Designing an antibody against barrier-to-autointegration factor

A leucine ends the chain of barrier-to-autointegration factor, a small DNA-binding protein of mammals. It offers a binder both a hydrophobic side chain and backbone oxygens, within a site that mixes nonpolar helical surface with acidic residues.

Target sequence: MTTSQKHRDFVAEPMGEKPVGSLAGIGEVLGKKLEERGFDKAYVVLGQFLVLKKDEDLFREWLKDTCGANAKQSRDCFGCLREWCDAFL

Starting antibody Fv: VH: QVQLVQSGAEVKKPGASVKVSCKASGYNFIGSFINWMRQAPGQGLEWMGWIFAYVGVTTYADKFQGRVTFTLDTSISTAYMELSRLRSDDTAVYYCARLGPGDPSDLKWFGIWGQGTLVTVSS VL: DVVMTQSPLSLPVTLGQPASISCRSSQSPVNPLAERRRHWYLQKPGQSPQLLIYLLSNRASGVPDRFSGSGSGTDFTLKISRVEAEDVGVYYCMQAIDGLYTFGQGTKLEIK

Here is the predicted structure of the unmutated complex.
């Protein structure tokens, strides 16, 4: 499986105050929907990921329900957060 | 500039509880991880767990599960550690430390520790 | 649970000589990123611990270049190329696996 440049960029360093659209799988459309629900920073989505105990099925379903992510988008976002946690958490 | 300042020393009797505070300044408290450690006299460091300051999700070391509670007051950038049913072997210096995402240019995000809080449990 | 075995526990060193401290984890890392989640702290007498090395081999701000970290698999090492008097204290390794953190027992470094 090939990771995107966006994925590699996100996991290369601490996320800081980066916008939610910095997450792999989260483009402008999904980012706007997440922002409307109060998930405007990547670390806010990380918070939800941790509340769900990094469970893939629960997180991807939450993302689908929250912003309409498709299977690829939710898989990419999950993998991005998981790898970031492996690198920094 | 980045600091964690802890509450003062406490003396407690066995069976009581203690609540130690850890006030953060010099960075955005929300979105960071606060770890708690302790160190008994003459002993090594022992990790107790962490709390994520955005949503208050916690992880506790197994040894402390059921006795320790981490909480937050985000309005004053403060984390708390409460340890209940104290025993004499809970006598230790308790530390908070920041671990978590900061600005990518901030190399101190793995290494900021509070000054420690001595908790003495004696009858 | 993960056990971190640090050696030696006591390290008397002649001023100006090299020193080496090792840690071994009872659990192999599941991937290369988890292997890097290894840090070193120094606690000088009467002080809080301070970060020396983070993410296996990166020196924290203000740490002299005579300190270096390395490792792979279950083992990782802190080296001091030339010990100075200010290096006295207790050195702790730490590893994070799956959000669970484990400290080594500590190595007390003394000038003999």
């Amino acid at each position: 499986m090939t990771t995107s440049q966006k994925h590699r960029d996100f996991v290369a360093e601490p996320m800081g105050e980066k916008p939610v659209g910095s997450l792999a799988g989260i483009g402008e459309v999904l980012g706007k929907k997440l922002e409307e629900r109060g998930f405007d920073k990547a670390y806010v989505v990380l918070g939800q990921f941790l509340v769900l105990k990094k469970d893939e099925d629960l997180f991807r379903e939450w993302l689908k329900d929250t912003c309409g992510a498709n299977a690829k988008q939710s898989r990419d976002c999950f993998g991005c957060l998981r790898e970031w946690c492996d690198a920094f958490l | 500039q980045v600091q964690l300042v802890q509450s003062g020393a406490e003396v407690k009797k066995p069976g009581a509880s203690v609540k130690v505070s850890c006030k953060a300044s010099g960075y955005n408290f929300i979105g960071s991880f606060i770890n708690w450690m302790r160190q008994a006299p003459g002993q090594g460091l022992e990790w107790m767990g962490w709390i994520f300051a955005y949503v208050g999700v916690t992880t506790y070391a197994d040894k402390f599960q059921g006795r320790v509670t981490f909480t937050l007051d985000t309005s004053i950038s403060t984390a708390y550690m409460e340890l209940s049913r104290l025993r004499s072997d809970d006598t230790a210096v308790y530390y908070c430390a920041r671990l978590g995402p900061g600005d990518p240019s901030d190399l101190k995000w793995f290494g900021i520790w509070g000054q420690g809080t001595l908790v003495t449990v004696s009858s | 649970d993960v056990v971190m075995t640090q050696s030696p526990l006591s390290l008397p060193v002649t001023l100006g000589q090299p020193a080496s401290i090792s840690c071994r984890s009872s659990q192999s890392p599941v991937n290369p990123l988890a292997e890097r989640r290894r840090h070193w702290y120094l606690q000088k007498p009467g002080q809080s611990p301070q970060l020396l090395i983070y993410l296996l081999s990166n020196r924290a701000s203000g740490v002299p270049d005579r300190f270096s970290g390395s490792g792979s698999g279950t083992d990782f090492t802190l080296k001091i190329s030339r010990v100075e008097a200010e290096d006295v204290g207790v050195y702790y390794c730490m590893q994070a696996i799956d959000g669970l953190y484990t400290f080594g027992q500590g190595t007390k470094l003394e000038i003999k």

All structures and binding outcomes here come from computation, and none has been measured. Numbering runs sequentially along each chain shown.

Initially, heavy-chain Phe33, Phe52, Tyr54, Val55 and Val57 cover the target helix from Tyr43 to Val51. Light-chain Asn31, Leu33, Arg37, Leu55 and Tyr101 meet the target's end, from Glu83 to Leu89. Each variant is made from the running best and compared with it.

1. Light-chain Gly99Asn is predicted to weaken binding greatly. The CDR-L3 glycine only grazes target Leu89, and the variant cannot be placed reliably on the target. There may be little room for a side chain here, or the loop may need glycine's flexibility.

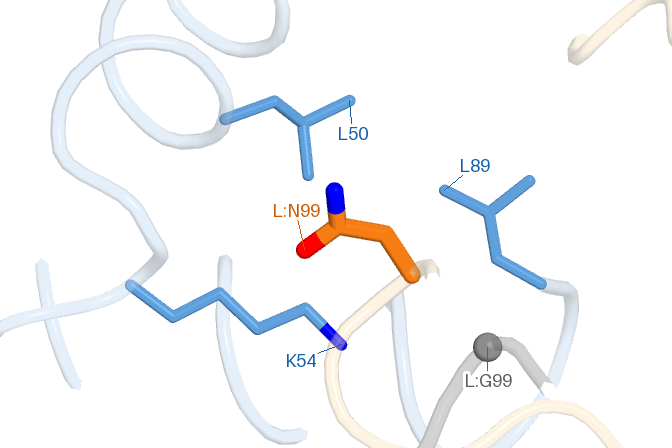
Light-chain Gly99Asn, with the old residue gray, the new one orange, and target Leu50, Lys54 and Leu89 blue. The close-ups each come from a single predicted structure, whose polar contacts are dashed; only those that persist from model to model count as bonds in the text.

2. Heavy-chain Val57Trp + Trp109Val + Phe110Val is predicted to bind worse. The new tryptophan reaches the same target Leu50 and Val51 as valine, while the other two positions have no stable contact before or after. Heavy-chain Pro101 loses target Trp84, suggesting a shift in CDR-H3, but no single mutation can be blamed.

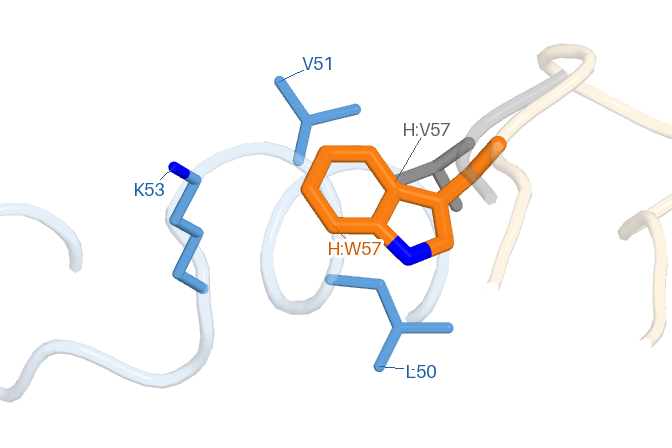
Heavy-chain Val57Trp beside target Leu50, Val51 and Lys53.

3. With heavy-chain Pro101Val, predicted affinity is lower. Valine keeps proline's contact with target Trp84, adds Tyr43 and forms a backbone hydrogen bond with Gly16. Other heavy-chain residues lose their hold on target Glu13, Tyr43 and Leu46, which may outweigh the local gain.

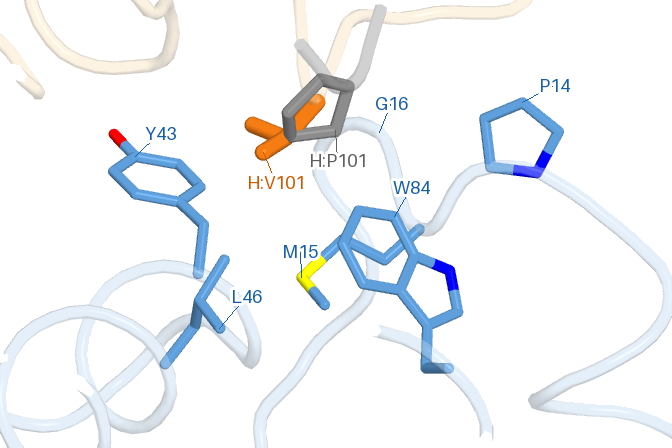
Heavy-chain Pro101Val with target Gly16, Tyr43 and Trp84.

4. Heavy-chain Val55Asn + Trp109Phe + light-chain Leu33Ile is predicted to boost binding and becomes the running best. Asparagine gives up valine's contact with target Val51 but hydrogen-bonds to the backbone of Gly47, where the lack of a side chain leaves the helix accessible. Isoleucine retains target Glu83 and Ala87 while dropping Asp86, and heavy-chain position 109 still lacks a stable contact. The new bond is a plausible contributor, although this variant does not isolate it.

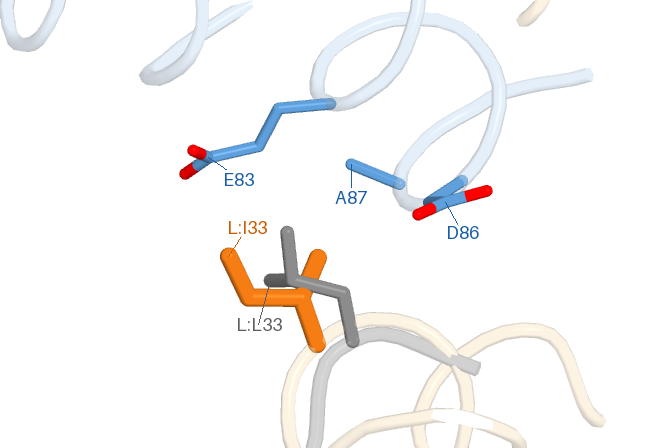
Light-chain Leu33Ile near target Glu83, Asp86 and Ala87.

5. Light-chain Arg37Asn is predicted to bind more tightly and is carried forward. Arginine lies across target residues 86 to 89 and bonds to the backbones of Cys85 and Asp86. Asparagine keeps the Asp86 bond and Ala87 contact, while heavy-chain Trp50 gains target Leu50. A compact amide may satisfy this backbone with less crowding.

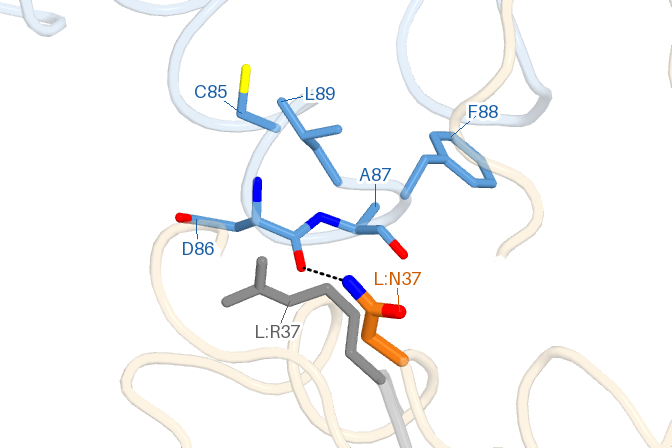
Light-chain Arg37Asn alongside target Cys85 through Leu89.

6. Heavy-chain Gly31Leu is predicted to diminish binding sharply. Where glycine brushes target Tyr43, leucine rests against both Tyr43 and Glu17. However, heavy-chain Phe33 loses target Leu46, and heavy-chain Gly102 loses its backbone bond to target Phe88. The neighboring loops, as they stand, may accommodate the added bulk poorly.

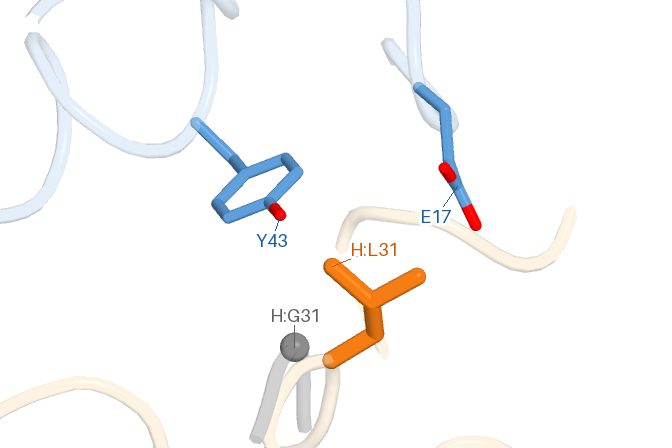
Heavy-chain Gly31Leu with target Glu17 and Tyr43.

7. Heavy-chain Asn55Phe is predicted to bind more weakly. The ring spreads over target Val44, Gly47, Gln48 and Val51 but cannot replace asparagine's hydrogen bond to Gly47. CDR-H3 also loses backbone bonds to target Gly16 and Phe88. The polar bond appears more valuable here than wider hydrophobic coverage.

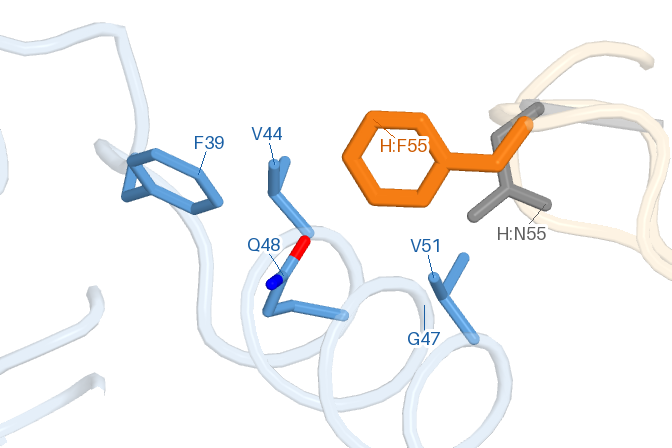
Heavy-chain Asn55Phe beside target Val44, Gly47, Gln48 and Val51.

8. Predicted affinity is lower for heavy-chain Gly102Asp. Glycine's backbone bond to target Phe88 disappears, and aspartate finds no lasting partner. A carboxylate is costly to remove from water, so it may suit this nonpolar and acidic surface poorly.

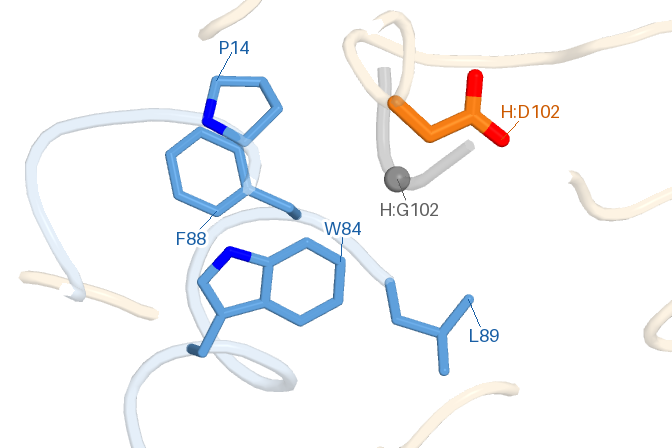
Heavy-chain Gly102Asp near target Pro14, Trp84, Phe88 and Leu89.

9. Heavy-chain Asn55Val + Phe109Trp + light-chain Ile33Arg is predicted to weaken binding. Arginine keeps isoleucine's contacts and adds a salt bridge to target Glu83 and a bond to the Val11 backbone. Tryptophan reaches target Phe88 and valine regains Val51, but the bond to Gly47 goes, as do CDR-H3's backbone bonds to Gly16 and Phe88. The gains apparently do not cover these losses.

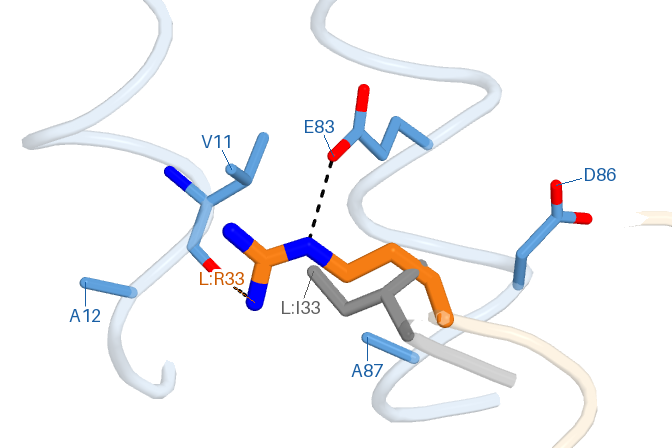
Light-chain Ile33Arg with target Val11, Glu83 and Ala87.

10. Heavy-chain Val57Phe + Ser105Glu + light-chain Leu55Val is predicted to bind far worse. Phenylalanine still meets target Leu50 and Val51, the light-chain valine still meets target Phe88, and glutamate, like serine, has no steady partner. Elsewhere, heavy-chain Trp50 loses target Leu50, and heavy-chain Gly102 its bond to target Phe88. Altered fit or added negative charge could contribute, but the contacts do not single out a cause.

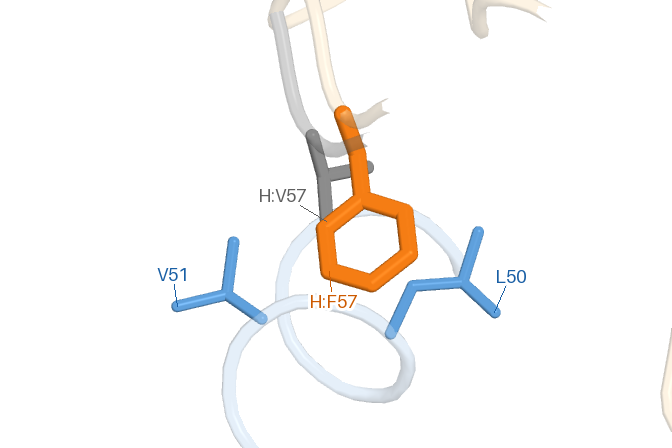
Heavy-chain Val57Phe beside target Leu50 and Val51.

11. For heavy-chain Trp50Tyr + light-chain Ala34Tyr + Gly99Trp, predicted affinity is much lower. The small light-chain residues scarcely reach the target, whereas their replacements press against it, tyrosine at target Asp86 and tryptophan at Phe49, Leu50, Lys54, Cys85 and Leu89. Meanwhile, heavy-chain position 50 loses target Leu50, and light-chain Asn31 and Asn37 lose their bonds to target Asp86. Bulk may be displacing useful polar contacts.

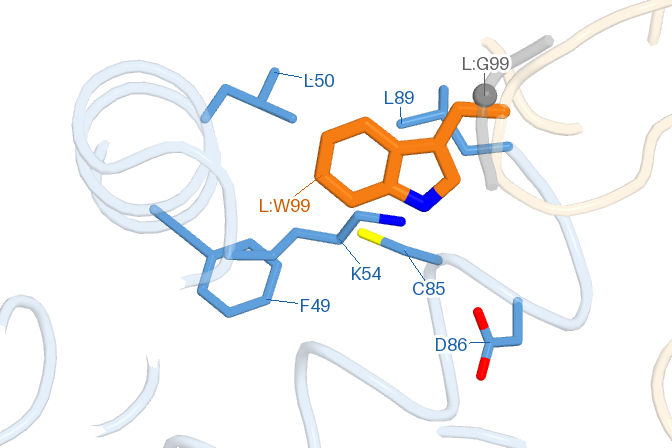
Light-chain Gly99Trp among target Phe49, Leu50, Lys54, Cys85 and Leu89.

12. Light-chain Val30Tyr leaves predicted binding about unchanged and is not kept. Valine only skims target Asp86, and tyrosine makes no stable contact, suggesting a peripheral position. Heavy-chain Pro104 loses its backbone bond to target Gly16 without evident net cost.

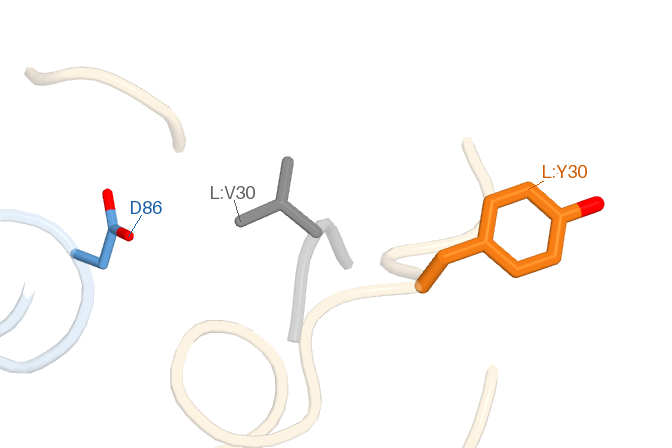
Light-chain Val30Tyr and target Asp86.

13. Heavy-chain Gly31Leu + Pro101Ile + Lys108Pro is predicted to strengthen binding and becomes the running best. Leucine again covers target Glu17 and Tyr43. Isoleucine exchanges proline's contact with target Phe88 for Tyr43, Trp84 and a backbone bond to Gly16. Heavy-chain position 108 has no steady contact either way, but heavy-chain Leu99 and Phe109 now reach target Leu89 and Phe88, respectively. Gly31Leu alone is strongly unfavorable, with much the same contact losses as here, so the CDR-H3 mutations may reshape the loop in a way that compensates.

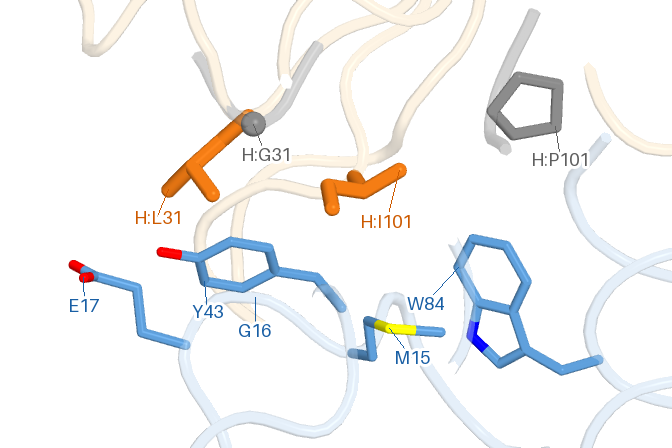
Heavy-chain Pro101Ile + Gly31Leu, with the old binder overlaid on the new pose, near target Gly16, Glu17, Tyr43 and Trp84.

14. Heavy-chain Gly102Phe is predicted to bind about equally well, so glycine stays. In the running best, this glycine's backbone now bonds to target Gly16. Phenylalanine preserves that bond and adds target Met15, Tyr43, Leu46 and Trp84. Heavy-chain Ile101 loses its own bond to target Gly16, and heavy-chain Phe52 loses target Leu46, so the changes may cancel.

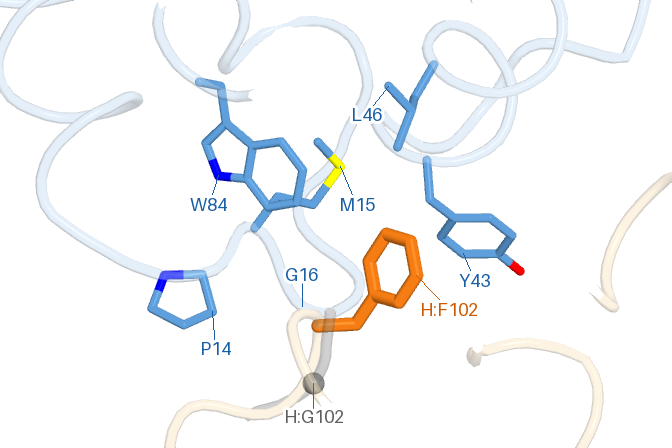
Heavy-chain Gly102Phe among target Met15, Gly16, Tyr43, Leu46 and Trp84.

15. With heavy-chain Gly102Ser, predicted affinity is roughly the same, and the running best stands. Serine loses the backbone bond and only brushes target Pro14 and Gly16. A new bond from the backbone of light-chain Asp98 to target Lys54 may compensate.

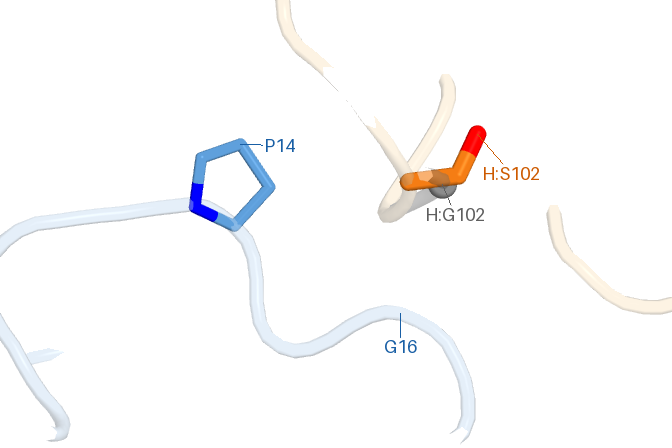
Heavy-chain Gly102Ser near target Pro14 and Gly16.

16. Heavy-chain Trp50Tyr + Asp103Met + light-chain Asn37Phe is predicted to bind far more weakly. Beforehand, tryptophan contacts target Leu50, aspartate grazes Pro14, and asparagine bonds to the backbones of Asp86 and Leu89. A phenylalanine side chain cannot make those bonds, but without a dependable model of the new complex the cause remains uncertain.

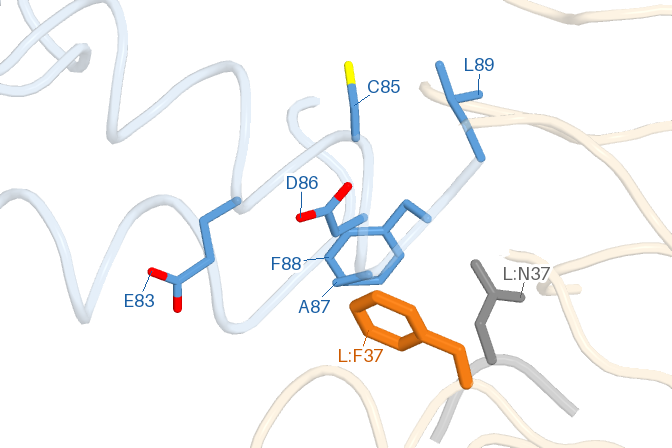
Light-chain Asn37Phe with target Glu83 and Cys85 through Leu89.

The overall best is variant 13, which is predicted to bind far better than the start. It carries heavy-chain Gly31Leu + Val55Asn + Pro101Ile + Lys108Pro + Trp109Phe and light-chain Leu33Ile + Arg37Asn.

Final sequence: VH: QVQLVQSGAEVKKPGASVKVSCKASGYNFILSFINWMRQAPGQGLEWMGWIFAYNGVTTYADKFQGRVTFTLDTSISTAYMELSRLRSDDTAVYYCARLGIGDPSDLPFFGIWGQGTLVTVSS VL: DVVMTQSPLSLPVTLGQPASISCRSSQSPVNPIAERNRHWYLQKPGQSPQLLIYLLSNRASGVPDRFSGSGSGTDFTLKISRVEAEDVGVYYCMQAIDGLYTFGQGTKLEIK

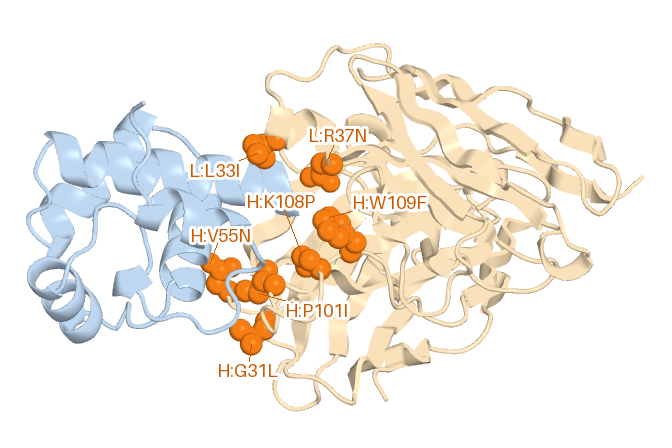
The final complex, with the target pale blue, the binder pale orange, and side chains that differ from the start as orange spheres.

Against this target, the predictions favor hydrophobic coverage anchored by hydrogen bonds to exposed backbone. Aromatic side chains at heavy-chain 33, 50, 52 and 54, with a compact valine at 57, cover the target helix from Tyr43 to Val51. Short amides suit heavy-chain 55, facing target Gly47, and light-chain 31 and 37, facing the target's end around Asp86. Aliphatic side chains at heavy-chain 31 and 101 meet target Tyr43, but are favored only as a set with heavy-chain Pro108.

The predictions also favor keeping glycine at light-chain 99 and avoiding aspartate at heavy-chain 102, where serine and phenylalanine are tolerated in the final background. They disfavor phenylalanine at heavy-chain 55 and, on evidence from combined mutations only, aromatics at heavy-chain 57 or light-chain 37 and tyrosine at heavy-chain 50. Extra contact is a poor guide by itself, so each larger side chain should be weighed against what its neighbors lose.